# Antibody substitutions against a Balneolaceae winged helix-turn-helix protein

The target was a winged helix-turn-helix domain-containing protein from Balneolaceae.

Target sequence (possibly a single domain): MNSSKKKIQIKQVLDELKQEPATSMMLSIRTGILRCNCTRYLNKLEGQGRVTVTKEDKCAVTGYTAKYYSAKPEHFPPETQSNLFGPQRCQV

Starting antibody Fv, numbered sequentially along each chain: VH: QVQLQQSGAELARPGASVKLSCKASGYTSYTNYINWVKQRTGQGLEWIGEINTNTGVTYYNEKFKGKATLTADKSSSTAYMQLSSLTSEDSAVYFCTRYVYLNNSDGGQVNYWGQGTLVTVSA VL: QAVVTQESALTTSPGETVTLTCRSSTGAITSDDDVNWVQEKPDHLFTGLIGGISYRVPGVPARFSGSLIGDKAALTITGAQTEDEAIYFCALSGIDYAVFGGGTKLTVL

All structures and binding effects here, however believable, were computed rather than measured.

## Light CDR1 and heavy CDR3

The first candidate had leucine in place of light Ser31, which grazed target Ser3, and lysine in place of light Asp34, which formed a salt bridge with target Lys7. The pair was predicted to diminish binding relative to the start. No reliable pose emerged. Repulsion between the new lysine and Lys7 was a plausible cause, though the leucine could have contributed.

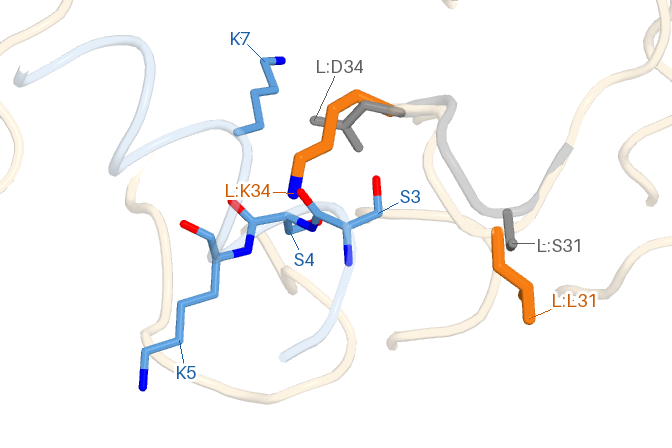
Lysine at light 34 and leucine at light 31, overlaid on the earlier pose near target Ser3 and Lys7, with old side chains gray, new ones orange and target residues blue. In every panel, a dashed line is a polar contact in that particular model; the discussion ignores those that don't recur across predictions.

Next came isoleucine in place of heavy Tyr101, which rested against target Ile8. A predicted boost in binding made this the running best. The isoleucine reached both Lys5 and Ile8 on the target helix, suggesting that a compact hydrophobic branch fitted there better than a ring.

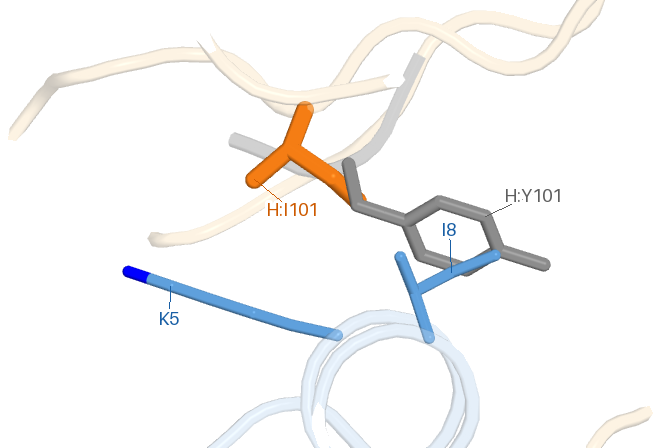
Isoleucine at heavy 101 beside target Lys5 and Ile8, with the old binder overlaid on the new pose.

## Heavy CDR1 and the light-chain loops

Threonine in place of heavy Tyr33 was paired with alanine in place of light Gly94. The tyrosine lay against target Ile8, Lys11, Gln12 and Asp15, hydrogen bonding to Asp15 and the helix backbone; the glycine brushed target Lys7 and Lys11. Predicted binding diminished sharply, and the complex could not be modelled with confidence. Lost ring contacts or crowding by the alanine might have been responsible.

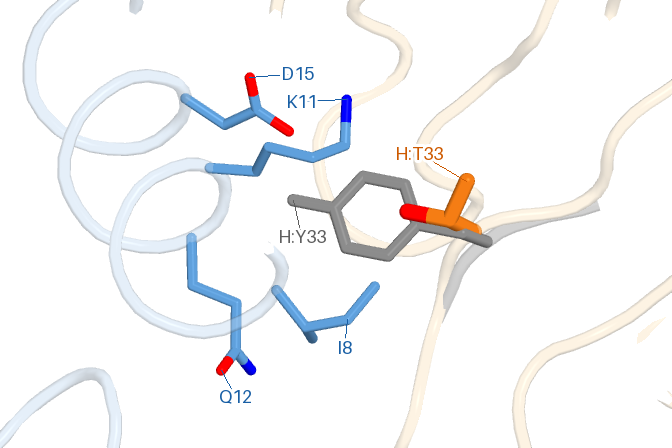
Threonine at heavy 33, overlaid on the earlier pose near target Ile8, Lys11, Gln12 and Asp15.

Another candidate carried threonine in place of light Asp33, which had a backbone hydrogen bond with target Ser3, and asparagine in place of light Ile53, which skimmed that serine. Binding was predicted to stay about level, so neither was kept. The backbone bond survived, apparently needing no particular side chain, and the asparagine hydrogen bonded to Ser3 without net benefit.

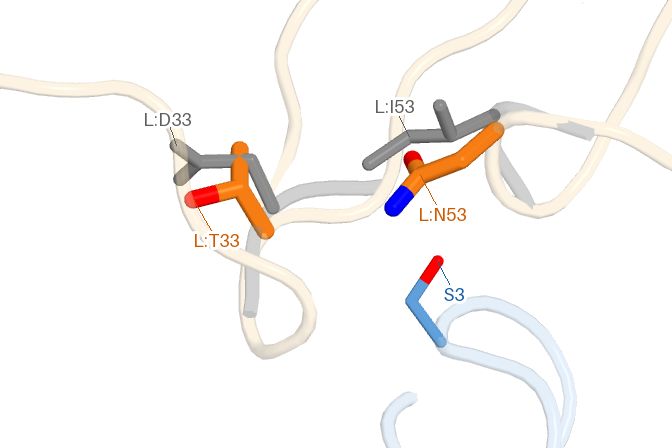
Threonine at light 33 and asparagine at light 53 beside target Ser3.

Aspartate in place of heavy Tyr33 was then tried alone, removing the ring that spanned target Ile8 to Asp15. This was predicted to diminish binding severely. No dependable pose was found. In this version of the antibody, the tyrosine's packing and hydrogen bonds seemed hard to spare.

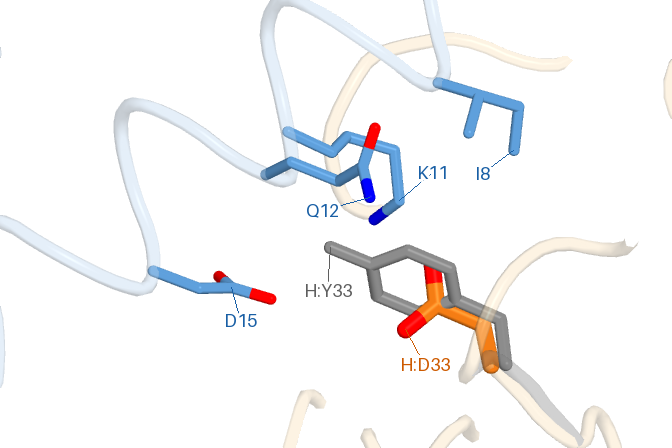
Aspartate at heavy 33, overlaid on the earlier pose near target Ile8, Lys11, Gln12 and Asp15.

The following candidate used asparagine in place of light Tyr55, which just reached target Asn2, and glutamate in place of light Asp96, the salt-bridge partner of target Arg50. Diminished binding was predicted. Yet the asparagine hydrogen bonded to target Asn2 and Ser4, and the longer acid bridged to both Lys18 and Arg50. These added contacts left the decline unexplained.

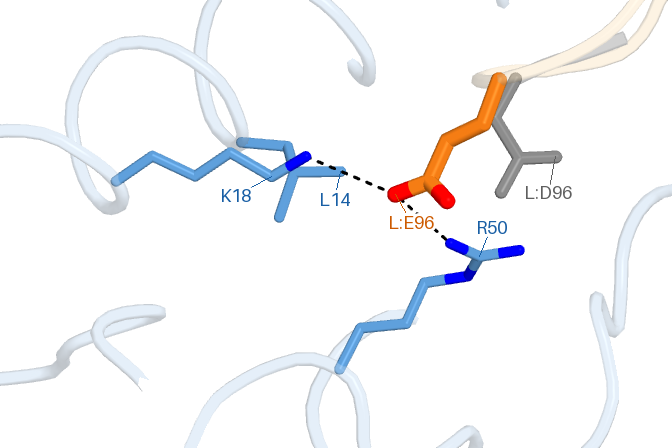
Glutamate at light 96 among target Leu14, Lys18 and Arg50.

Tryptophan in place of heavy Asn32, which had no lasting target contact, came with aspartate in place of light Gly94, at the fringe of target Lys7 and Lys11. Together they were predicted to diminish binding. The tryptophan found no partner, the aspartate formed no salt bridge, and heavy Tyr59 lost its hydrogen bond to target Lys18. The larger side chains may have disturbed their loops for no return.

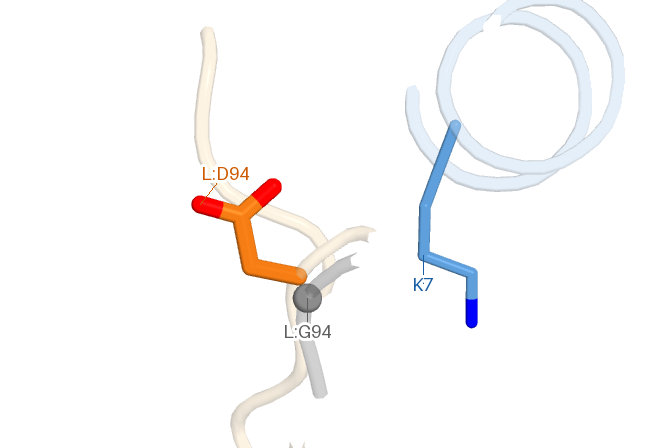
Aspartate at light 94 near target Lys7.

## The heavy-chain loops and light CDR3

Isoleucine went in place of heavy Tyr30, which had a backbone hydrogen bond with target Gln12, and asparagine in place of heavy Gly107, which grazed target Lys5. The combination was predicted to boost binding and became the running best. The isoleucine only brushed target Gln12 and Thr31, and the asparagine had no persistent contact. However, heavy Asn104 and Asp106 gained backbone hydrogen bonds with target Lys5 and Asn2, respectively, so the benefit may have come from resettling heavy CDR3.

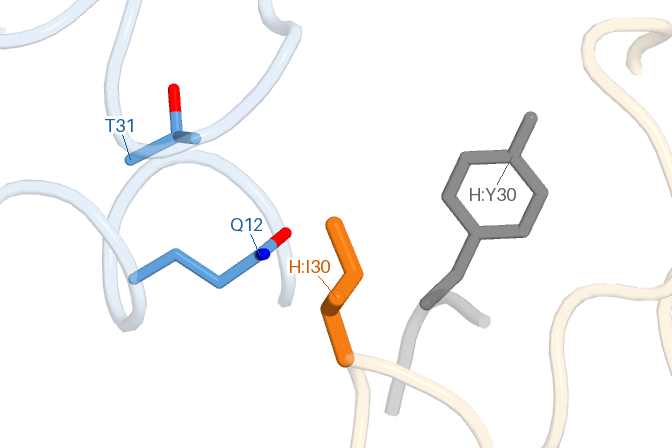
Isoleucine at heavy 30 near target Gln12 and Thr31, with the old binder overlaid on the new pose.

The next candidate had arginine in place of heavy Tyr59, which hydrogen bonded to target Asp15 and Lys18, and lysine in place of light Ser93, which hydrogen bonded to target Lys7. Binding was predicted to diminish. The arginine formed a salt bridge with Asp15 but sat close to Lys18, the new lysine found no partner, and light Asp34 lost its bridge to Lys7. Extra positive charge probably suited this lysine-rich helix poorly.

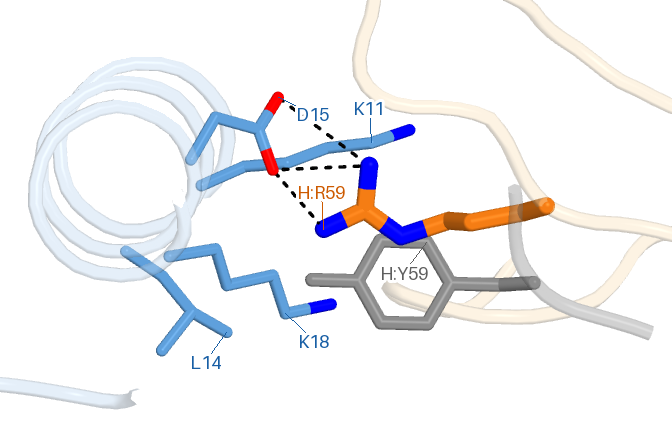
Arginine at heavy 59 among target Lys11, Leu14, Asp15 and Lys18.

Tyrosine in place of heavy Ile101 restored the original residue where the isoleucine by then only skimmed target Lys5. The prediction was for greatly diminished binding. The ring made just glancing contact with target Ser4, while heavy Asn104 lost its bond to Lys5 and heavy Asp106 its packing against target Asn2. Isoleucine therefore seemed to matter partly by letting the surrounding loop sit well.

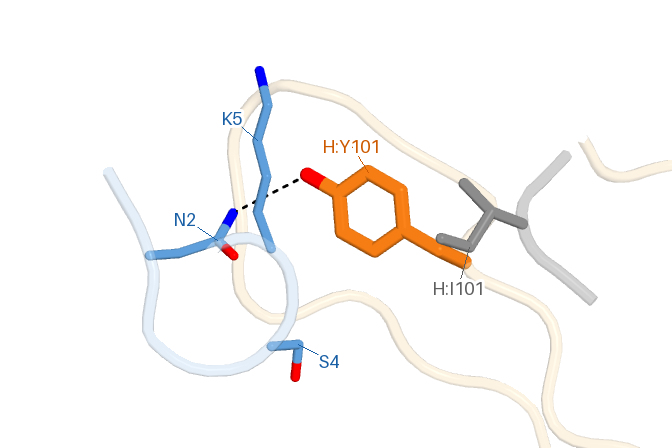
Tyrosine at heavy 101 near target Asn2, Ser4 and Lys5, with the old binder overlaid on the new pose.

Arginine in place of light Gly51, a framework residue bordering target Asn2 and Ser4, accompanied threonine in place of light Ile95, which nestled against target Ile10, Lys11 and Arg50 and had a backbone hydrogen bond with Lys11. These were predicted to diminish binding steeply. Without a trustworthy pose, crowding by the arginine could not be separated from lost hydrophobic packing at light 95.

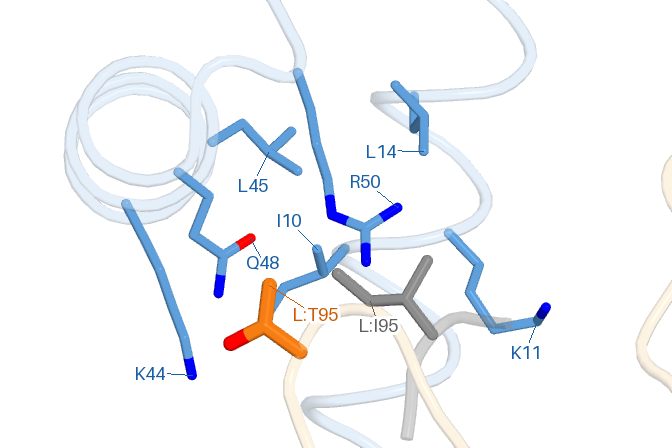
Threonine at light 95, overlaid on the earlier pose near target Ile10, Lys11, Leu14, Leu45 and Arg50.

A further candidate put glutamate in place of heavy Tyr59, the partner of target Asp15 and Lys18, and tyrosine in place of light Ile95, beside target Ile10, Lys11 and Arg50. Predicted binding was essentially unchanged, and the running best stood. The glutamate bridged to Lys18, and the new ring extended the packing to target Lys7, Leu14 and Leu45. The patch evidently had room for an aromatic, though lost hydrogen bonds may have offset the gains.

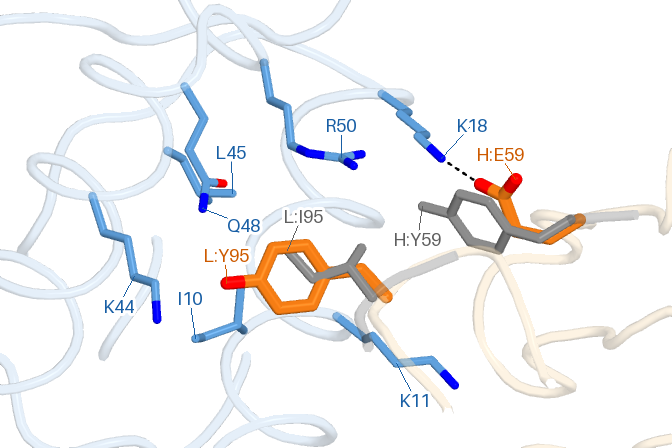
Tyrosine at light 95 and glutamate at heavy 59 near target Ile10, Lys11, Lys18, Leu45 and Arg50.

Valine in place of heavy Tyr59 removed the hydrogen bonds to target Asp15 and Lys18, alongside threonine in place of heavy Gln109, which hydrogen bonded to target Asn2. This candidate was predicted to boost binding and took over as the running best. The valine made no sustained contact, but the threonine hydrogen bonded to target Ser4 and lay against Ser4 and Lys5. Heavy Ile101 also regained its packing against target Lys5 and Ile8. A snugger fit at the start of the helix was a likely reason, although neither substitution was tested alone.

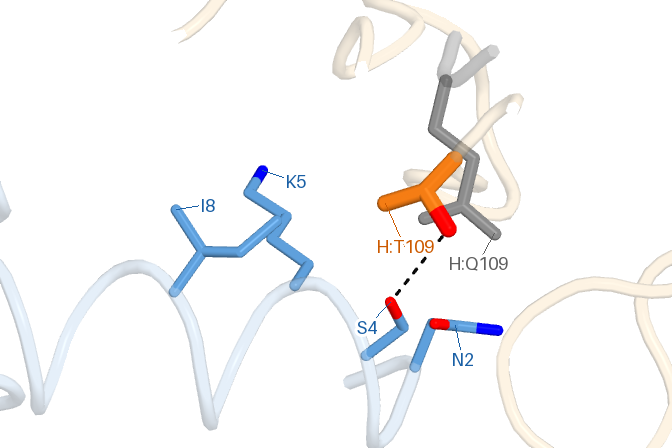
Threonine at heavy 109 near target Asn2, Ser4, Lys5 and Ile8.

## Heavy CDR1, light CDR1 and light CDR3

Aspartate in place of heavy Tyr33, which still spanned target Ile8 to Asp15, returned with serine in place of light Asp33, which had a backbone hydrogen bond with target Ser3. The pair brought a predicted boost in binding, and both were kept. The aspartate formed a salt bridge with target Lys11, despite lying near the like-charged Asp15. The serine preserved the backbone bond, and heavy Ile30 gained one with target Gln12. Since the same aspartate had fared badly before, its value probably depended on the intervening heavy-chain substitutions, the accompanying serine, or both.

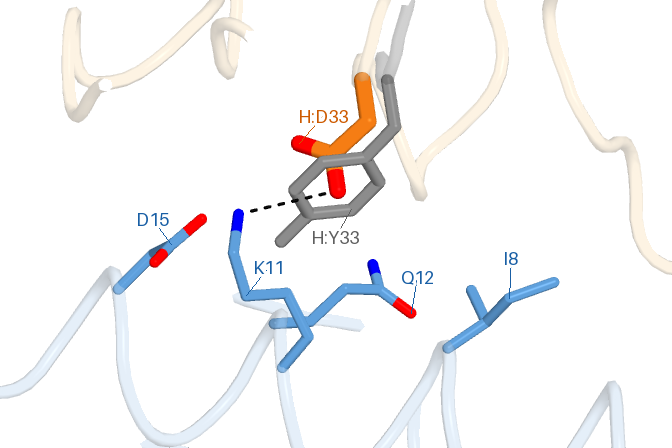
Aspartate at heavy 33 among target Ile8, Lys11, Gln12 and Asp15.

Threonine in place of light Asp96 then removed the acid that paired with target Arg50. It was predicted to diminish binding drastically. No convincing pose remained, suggesting that this salt bridge helped anchor the complex.

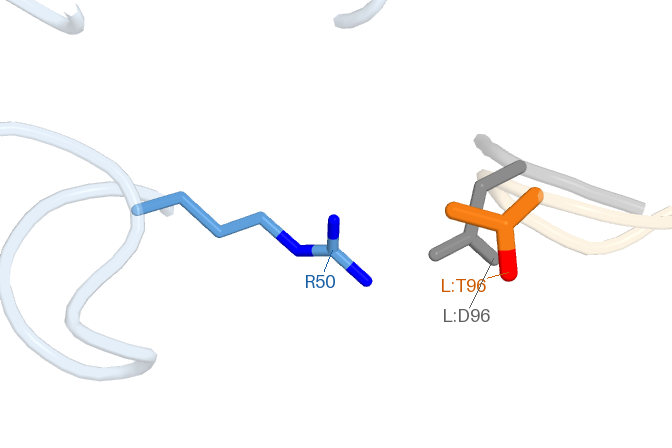
Threonine at light 96, overlaid on the earlier pose near target Arg50.

## The whole interface

The best design overall carried heavy Ile30, Asp33, Val59, Ile101, Asn107 and Thr109, plus light Ser33. It had a confidently modelled interface and was predicted to bind far better than the start.

Final sequences: VH: QVQLQQSGAELARPGASVKLSCKASGYTSITNDINWVKQRTGQGLEWIGEINTNTGVTVYNEKFKGKATLTADKSSSTAYMQLSSLTSEDSAVYFCTRYVILNNSDNGTVNYWGQGTLVTVSA VL: QAVVTQESALTTSPGETVTLTCRSSTGAITSDSDVNWVQEKPDHLFTGLIGGISYRVPGVPARFSGSLIGDKAALTITGAQTEDEAIYFCALSGIDYAVFGGGTKLTVL

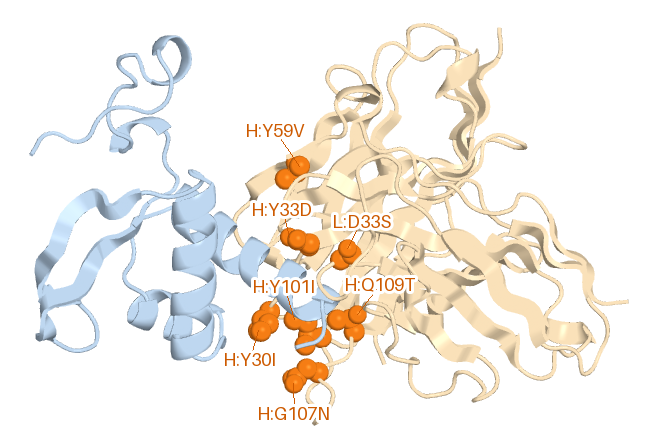
The final complex, with the target pale blue, the binder pale orange and side chains that differ from the start as orange spheres.

The predictions favored acids facing the target's positive charges: light Asp34 at Lys7, heavy Glu50 and Asp33 at Lys11, and light Asp96 at Arg50. Heavy Asp33 suited only the later design, and earlier that position preferred tyrosine. They also favored hydrophobic side chains along the helix, with heavy Ile101 against target Lys5, Ile8 and Gln9, heavy Val57 against Asp15 and Lys18, and isoleucine or possibly tyrosine at light 95 against Ile10 and Arg50. Small polar residues completed the modelled fit: heavy Thr109 bonded to target Ser4, heavy Asn107 to Lys5, and heavy Asn52 to Asp15.

The predictions argued most directly against tyrosine at heavy 101 and against losing the acid at light 96. On the weaker evidence of paired substitutions, they also discouraged adding lysine or arginine along this basic surface and replacing light Gly51 or Gly94.